# Reading a Protein Interface, One Replacement at a Time

The target is a TetR/AcrR family transcriptional regulator from Eubacteriales, and the sequence shown may be only one domain of it. Proteins of this family typically bind DNA and repress genes.

Target sequence: MNENDLRVIKTLEAVESSFLDMLEELPFEKITVRELSRRAKINTGTFYLHFQNIDDLHDRLIQVFLDKFIASMDYFPLFLTQPEQFLDKLKDTIHQNLDHCCRLFRHRDMSLSEPYLIKLLTKKIYESCPLENSRENDIRLEAVLTSLLHMNLKYDQECPEIIQKVFSDMIRGLF

The binder is a 70-residue minibinder with three helices.

Starting binder sequence: MFFWFIFLALRIARFVDENDDDEEVDRWFESLVRERRRRGSLNDDDERMLRFLFRRFRRRARRRRRRRRR

The site on the target is mostly helical. Its greasy part includes the target's Ile94, Leu98, Cys101, Cys102, Phe105, Met110, Leu149 and Leu153. Charged residues surround it: Glu24, Glu25, Asp99 and Asp156 are acidic, while Lys91, Arg103 and Arg106 are basic. In the starting model, binder helix 1 supplies most of the greasy contacts, and helix 3 adds many charged ones.

Every structure and every outcome here is computed, not measured. Each variant is compared with the parent sequence, meaning the best design so far.

## 1. Arg64Glu

What happens when Arg64, on binder helix 3, becomes a glutamate? The variant comes out behind in the prediction, and the parent sequence stays as it is. In the parent, Arg64 hydrogen-bonds to the backbone of the target's Glu24 and lies against Glu24 and Glu25. With Glu64 the model finds no dependable placement, so no new contacts can be read. A likely reason is charge: the replacement sets an acid before two acids.

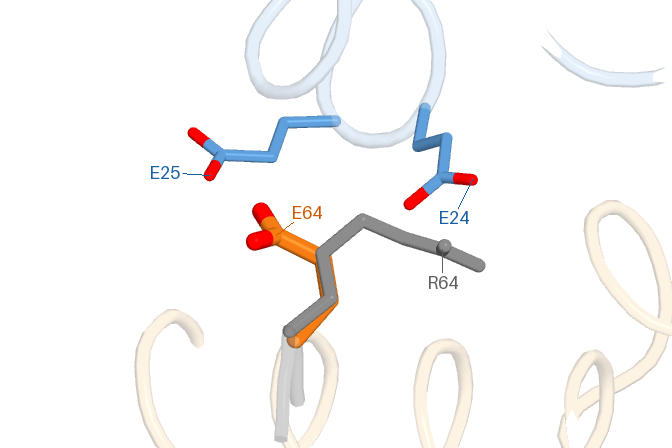
Close-up of Arg64Glu, laid onto the earlier design's pose, with the old side chain gray, the new one orange and the target's Glu24 and Glu25 blue. The close-ups each come from a single predicted structure, whose polar contacts are dashed; only those that persist from model to model count as bonds in the text.

## 2. Phe5Tyr, Arg11Gln and Asn43Thr

Can three replacements work together, with Phe5Tyr and Arg11Gln on helix 1 and Asn43Thr in the loop before helix 3? The prediction puts this variant level with its parent, so none of them is kept. Phe5 sits on the target's His95 and Leu98; Tyr5 instead contacts Lys91 and hydrogen-bonds to it. Thr43 also gains a hydrogen bond to Lys91, where Asn43 made only slight contact. Gln11, however, loses Arg11's salt bridge with Asp156. The gains and losses may offset each other, but the trial cannot separate them.

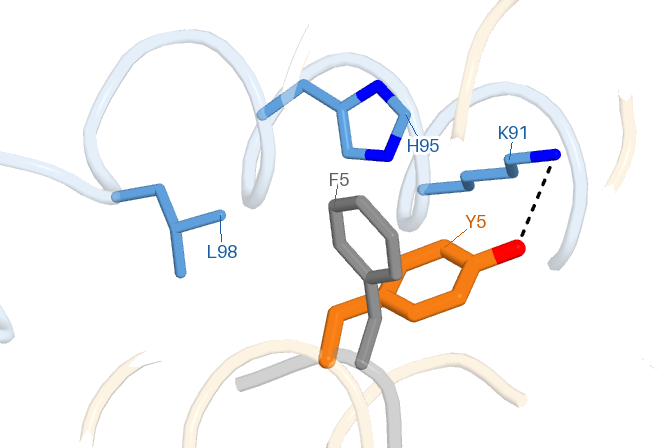
Close-up of Phe5Tyr with the target's Lys91, His95 and Leu98.

## 3. Leu10Gln

Would a polar side chain serve at position 10, on helix 1? Leu10Gln is predicted to be deleterious, and the parent sequence is unchanged. Leu10 nestles among the target's Cys102, Phe105 and Met110. The variant has no reliable modelled pose, so where Gln10 would go is unknown. The probable problem is polarity, since glutamine suits a greasy pocket less well than leucine.

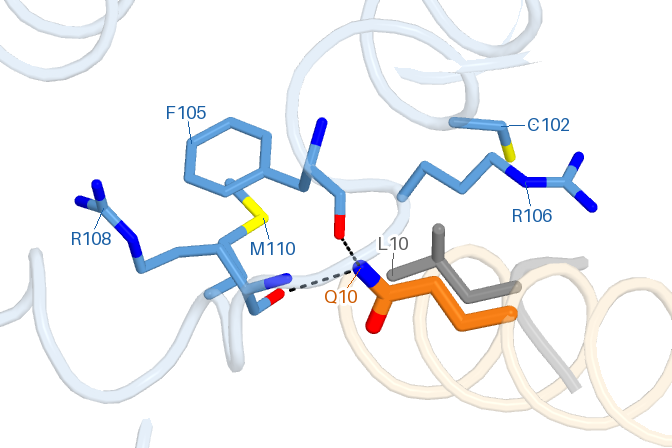
Close-up of Leu10Gln with the target's Cys102, Phe105, Arg106, Arg108 and Met110.

## 4. Arg36Tyr

Does position 36, on helix 2, need its arginine? Arg36Tyr is predicted to be neutral, and Arg36 remains. The arginine hydrogen-bonds to the backbone of the target's Asp156 and rests on Gln157, while Tyr36 only grazes Asp156. Elsewhere, binder Arg39 takes up contact with Gln157 and Met1 with Asn152, but Arg11 loses its salt bridge with Asp156. The new contacts nearby may make up for what is lost.

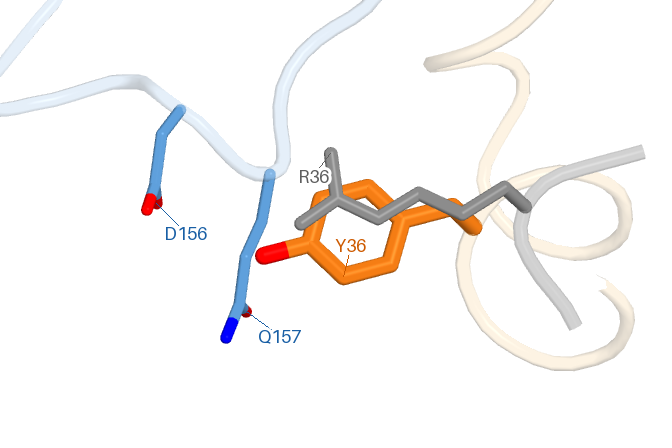
Close-up of Arg36Tyr with the target's Asp156 and Gln157.

## 5. Ala13Tyr

What does a large aromatic ring do in place of the small Ala13 on helix 1? The variant is about equal to its parent in the prediction, so the alanine stays. Ala13 touches the target's Arg106; Tyr13 keeps that contact and adds Cys102. At the same time, binder Arg11 loses its salt bridge with Asp156, and Phe7 leaves Asn152. The extra reach of the larger side chain may be offset by those losses.

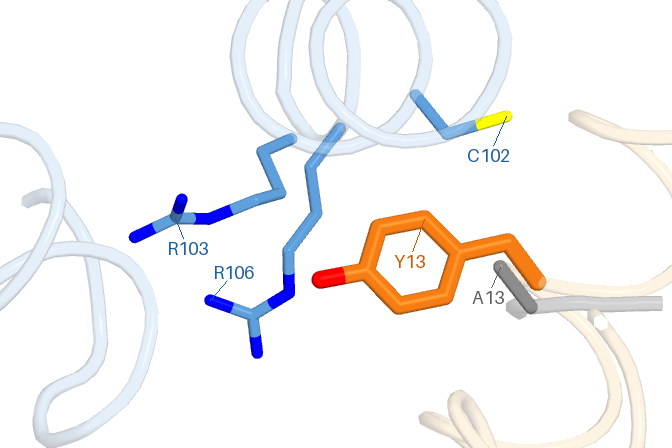
Close-up of Ala13Tyr with the target's Cys102, Arg103 and Arg106.

## 6. Asp46Leu

Could a greasy residue replace Asp46 on helix 3? Asp46Leu falls behind in the prediction and is not carried forward. Asp46 forms a salt bridge with the target's Lys91. The model gives Leu46 no trustworthy position, but leucine has no charge with which to answer the lysine, and that loss is a reasonable explanation.

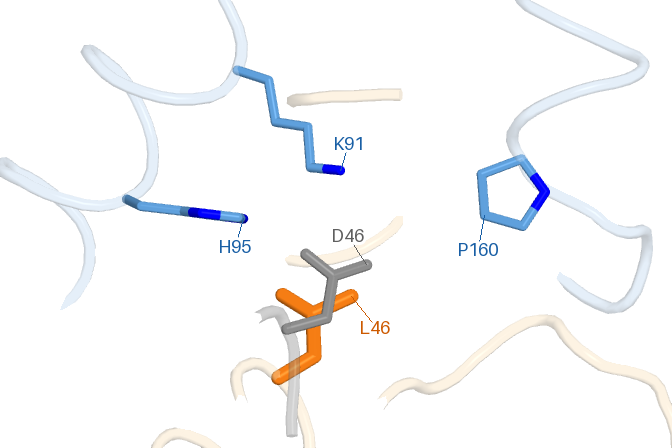
Close-up of Asp46Leu with the target's Lys91, His95 and Pro160.

## 7. Met49Val

How does a shorter, branched side chain fare at position 49, on helix 3? Met49Val comes out ahead in the prediction and joins the parent sequence. Both Met49 and Val49 sit against the target's His95, so the direct contact hardly changes. Ser41 gains contact with Gln157, yet Trp4 loses a backbone hydrogen bond to Asn152, and Phe3 and Phe7 each lose a contact. The contacts do not explain the gain.

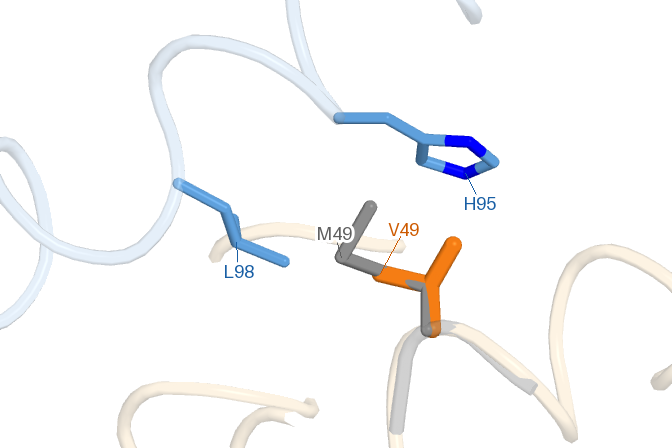
Close-up of Met49Val with the target's His95 and Leu98.

## 8. Ile6Val

Does trimming Ile6, on helix 1, to valine matter? The replacement is predicted to be neutral, so Ile6 stays in the parent sequence. Isoleucine touches the target's Ile94, Leu98, Cys101 and Met110; valine keeps all but Ile94. Valine is slightly smaller but just as greasy, which may be why so little changes.

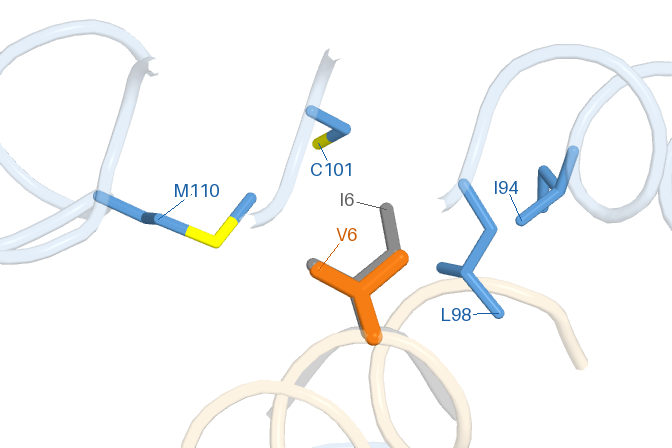
Close-up of Ile6Val with the target's Ile94, Leu98, Cys101 and Met110.

## 9. Phe7Gln

What if the aromatic Phe7 on helix 1 gives way to a polar glutamine? This variant is predicted to be beneficial, and Gln7 enters the parent sequence. Phe7 lies on the target's Met110 and Leu153, whereas Gln7 makes only light contact with Leu153. Binder Phe3 now reaches Leu153 and Met1 reaches Leu87, but Arg14 and Arg64 each lose a hydrogen bond. These mixed changes do not account for the improvement.

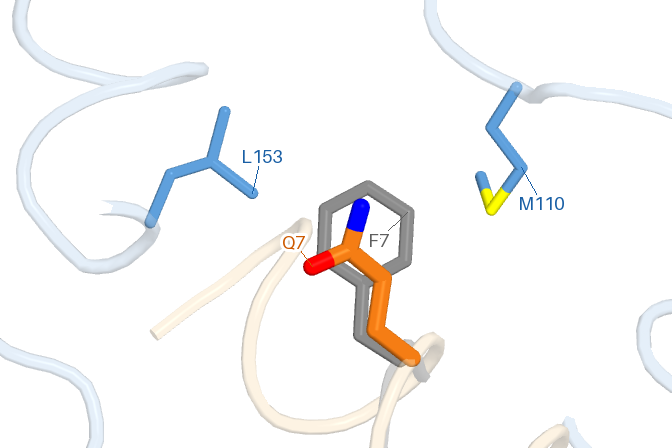
Close-up of Phe7Gln with the target's Met110 and Leu153.

## 10. Phe3Leu, Ser41Ala and Phe57Arg

How does a set spread over three regions perform, with Phe3Leu on helix 1, Ser41Ala in a loop and Phe57Arg on helix 3? The variant ranks below its parent in the prediction, and all three are dropped. Leu3 keeps the target's Met110, Leu149 and Leu153 but loses Leu117. Ala41 still rests on Gln157. Arg57 gives up Cys102 for a salt bridge with Glu24, and it also comes close to Arg106. That like-charge pairing may contribute to the loss, though no single replacement can be blamed.

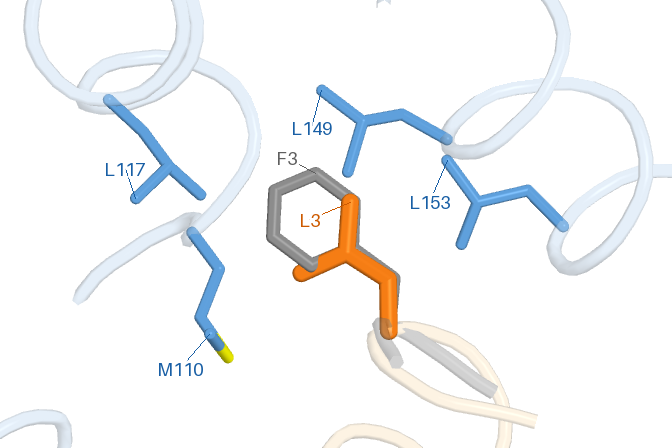
Close-up of Phe3Leu with the target's Met110, Leu117, Leu149 and Leu153.

## 11. Ile6Leu, Ala9Lys, Leu10Phe and Arg64Thr

Can the interface absorb four replacements at once: Ile6Leu, Ala9Lys and Leu10Phe on helix 1, and Arg64Thr on helix 3? The variant lands far behind in the prediction, and the parent sequence is kept. There, Ile6, Ala9 and Leu10 cover greasy parts of the target from Ile94 to Met110, while Arg64 pairs with Glu24. The variant yields no dependable pose. Lysine's charge beside Leu98 and the loss of arginine's charge near Glu24 are both plausible costs, but their shares are unknown.

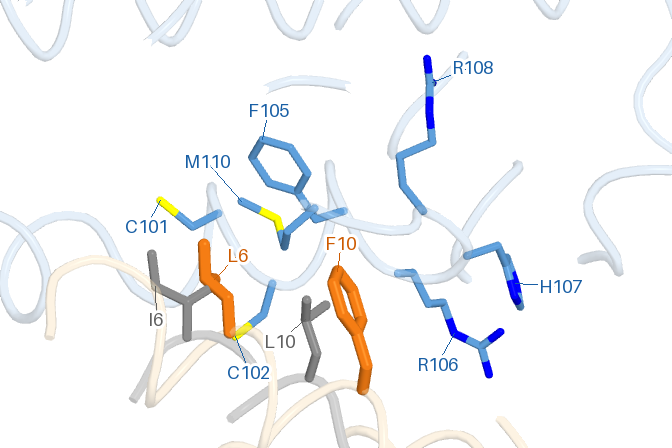
Close-up of Ile6Leu and Leu10Phe with target residues including Cys101, Cys102, Phe105 and Met110.

## 12. Phe5Tyr, Ile6Thr and Arg68Ala

What follows when Phe5Tyr and Ile6Thr on helix 1 are joined by Arg68Ala near the end of helix 3? Together they are predicted to be deleterious, and none is adopted. Tyr5 keeps Phe5's contacts with the target's His95 and Leu98. Thr6 holds Leu98 and Met110 but loses Ile94 and Cys101. Residue 68 has no lasting target contact before or after. Threonine's smaller, more polar side chain may suit this greasy patch less well, though the trial does not isolate it.

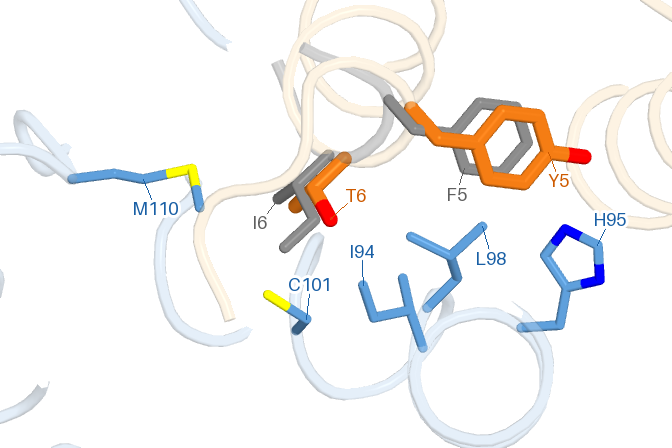
Close-up of Ile6Thr and Phe5Tyr with the target's Ile94, His95, Leu98, Cys101 and Met110.

## 13. Gly40Phe

Does a large aromatic side chain find a use at Gly40, in the loop after helix 2? Gly40Phe makes no clear difference in the prediction, and the glycine stays. Gly40 only brushes the target's Cys159 and Pro160, and Phe40 only brushes Glu158 and Pro160. Binder Arg36 loses a hydrogen bond to the backbone of Asp156. The added bulk seems to gain little because it finds no firm contact.

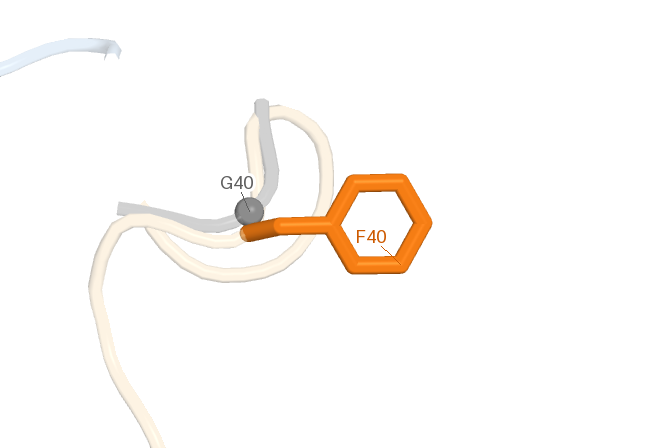
Close-up of Gly40Phe, with no target residue close enough to be drawn.

## 14. Asn43Asp

What does a negative charge do at loop position 43? Asn43Asp comes out ahead in the prediction, and Asp43 is carried forward. Asn43 has only slight contact with the target's Lys91 and Glu161, while Asp43 forms a salt bridge with Lys91. Opposite charges offer a natural explanation. Other contacts shift too: binder Arg39 gains a salt bridge with Asp156, but Phe3 loses Leu153.

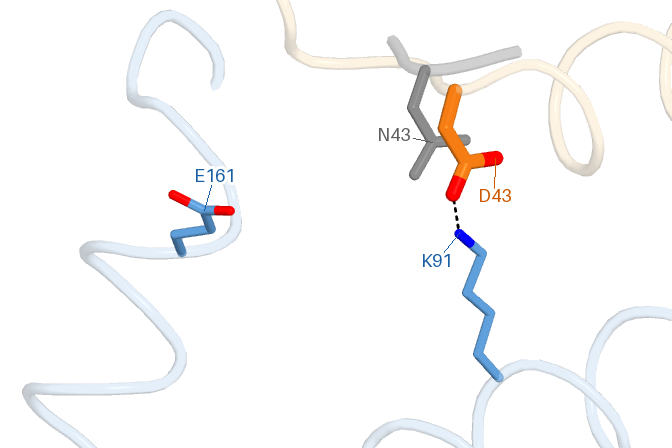
Close-up of Asn43Asp with the target's Lys91 and Glu161.

## 15. Phe3Leu, Ala9Gly and Leu53Val

How do three reductions in size combine: Phe3Leu and Ala9Gly on helix 1, and Leu53Val on helix 3? The trio is predicted to be beneficial, and all three enter the parent sequence. Leu3 keeps the target's Leu149 and His150 but gives up several contacts, including Met110 and Leu117. Gly9 trades Leu98 for a faint touch on Cys102. Val53 retains Leu98 and Asp99. Binder Val49 gains Leu98, and Arg64 gains a salt bridge with Glu24. The contacts do not show which replacement helps, or clearly why.

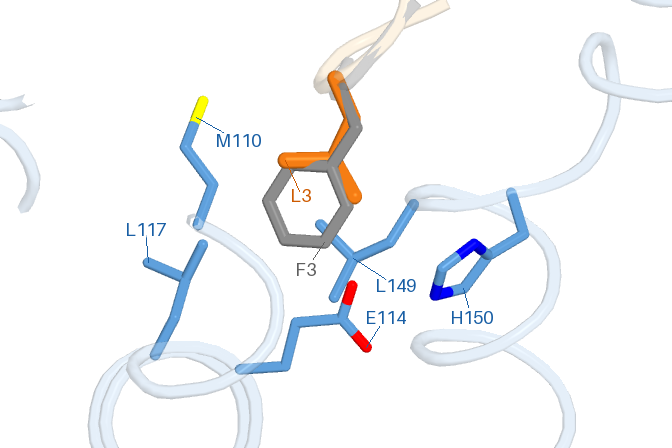
Close-up of Phe3Leu with the target's Met110, Glu114, Leu117, Leu149 and His150.

## 16. Ala13Phe, Arg36Gln, Asp45Ser and Phe57Gln

What is the joint effect of Ala13Phe on helix 1, Arg36Gln on helix 2, and Asp45Ser and Phe57Gln on helix 3? The variant moves ahead of its parent in the prediction, and all four are kept. Phe13 covers the target's Cys102 and Arg103, where Ala13 touched Arg106. Gln36 loses a salt bridge with Asp156, Ser45 stays marginal, and Gln57 leaves Cys102 for light contact with Arg106. Phe13's larger greasy surface may help cover Cys102 as Phe57 withdraws, but the gain belongs to the set.

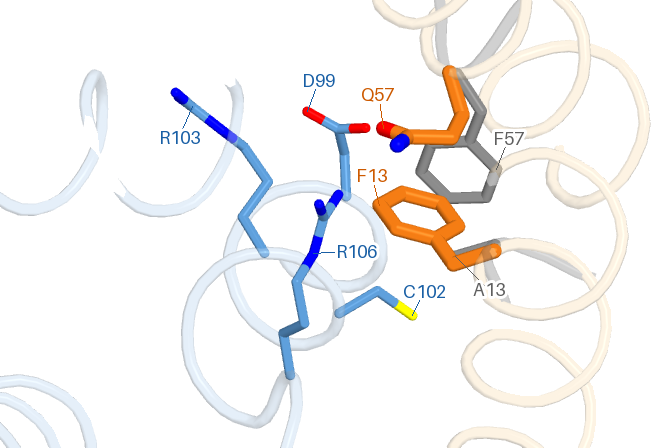
Close-up of Ala13Phe and Phe57Gln with the target's Asp99, Cys102, Arg103 and Arg106.

## 17. Ser41Ile

Is a greasy side chain any better than serine at loop position 41? Ser41Ile is predicted to be neutral, so Ser41 remains. Serine hydrogen-bonds to the backbone of the target's Gln157 and rests on that residue; Ile41 lies against Asp156 instead. Met1 gains a backbone hydrogen bond with Leu149, while Phe2 loses contact with the same residue. These exchanges may roughly cancel.

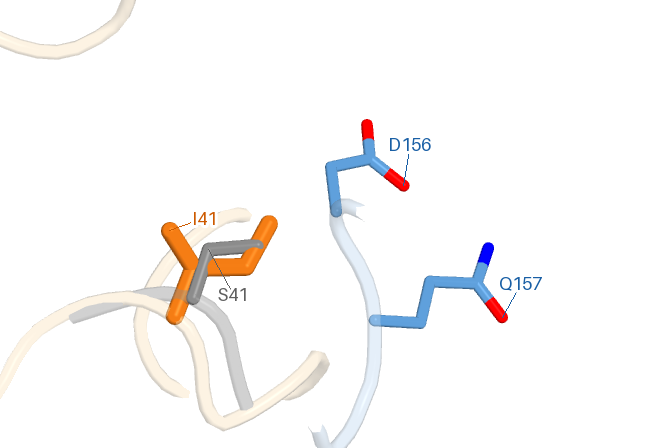
Close-up of Ser41Ile with the target's Asp156 and Gln157.

## 18. Arg56Asn

How much depends on the charge of Arg56, on helix 3? Arg56Asn leaves the prediction about where it was, and the arginine is retained. Arg56 forms a salt bridge with the target's Asp99, which Asn56 scarcely reaches. Binder Arg60 also pairs with Asp99, so the acid may still be adequately answered.

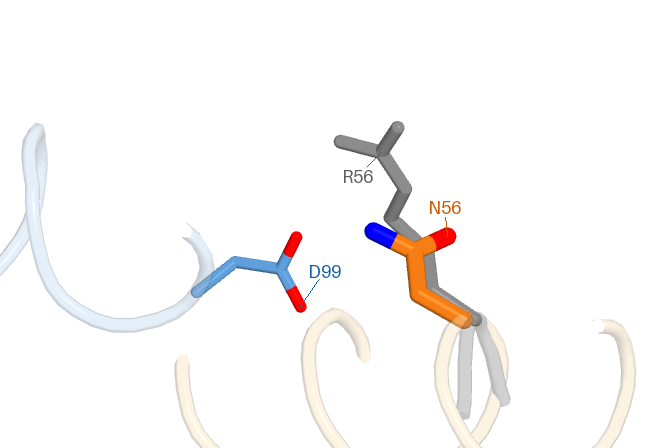
Close-up of Arg56Asn with the target's Asp99.

## The overall best design

The best design is the variant from trial 16, which also carries the replacements kept in trials 7, 9, 14 and 15. It is predicted to be far ahead of the starting design, and its modelled interface is confident. Whether it binds in reality is unknown.

Final binder sequence: MFLWFIQLGLRIFRFVDENDDDEEVDRWFESLVREQRRRGSLDDSDERVLRFVFRRQRRRARRRRRRRRR

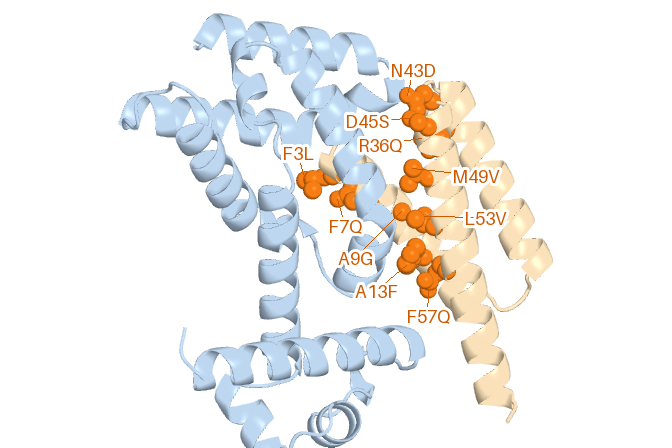
The whole final complex, with the target pale blue, the binder pale orange and the side chains that differ from the start shown as orange spheres.

## What this target wants from a binder

The predictions favor a greasy face on helix 1. Position 10 offers the clearest lesson: leucine suits the pocket formed by the target's Cys102, Phe105 and Met110, and glutamine does not. Position 6 accepts isoleucine or valine, while threonine appears only in a losing set. At position 13, tyrosine alone is neutral and phenylalanine belongs to a winning set, so an aromatic is at least tolerated.

Charge should complement the target. Acids at positions 43 and 46 suit Lys91, and a basic residue at 64 suits Glu24 and Glu25. A greasy residue at 46 or an acid at 64 is best avoided. Arg60 and Arg67 also pair with target acids, and Asp17 with Arg106, but these three were never varied.

More greasy bulk is not always better. Valine at 49 and glutamine at 7 are each favored on their own, though the contacts do not say why. Valine at 53 is favored only as part of a set. Leucine at 3 appears in both a losing and a winning set, so its own effect remains open. At 57, arginine belongs to a losing set and glutamine to a winning one, which is a hint rather than proof.

Positions 36, 40, 41 and 56 look forgiving, as single replacements there are predicted to be neutral. The predictions therefore favor protecting the greasy core and the matched charges first, and using the tolerant positions for other needs.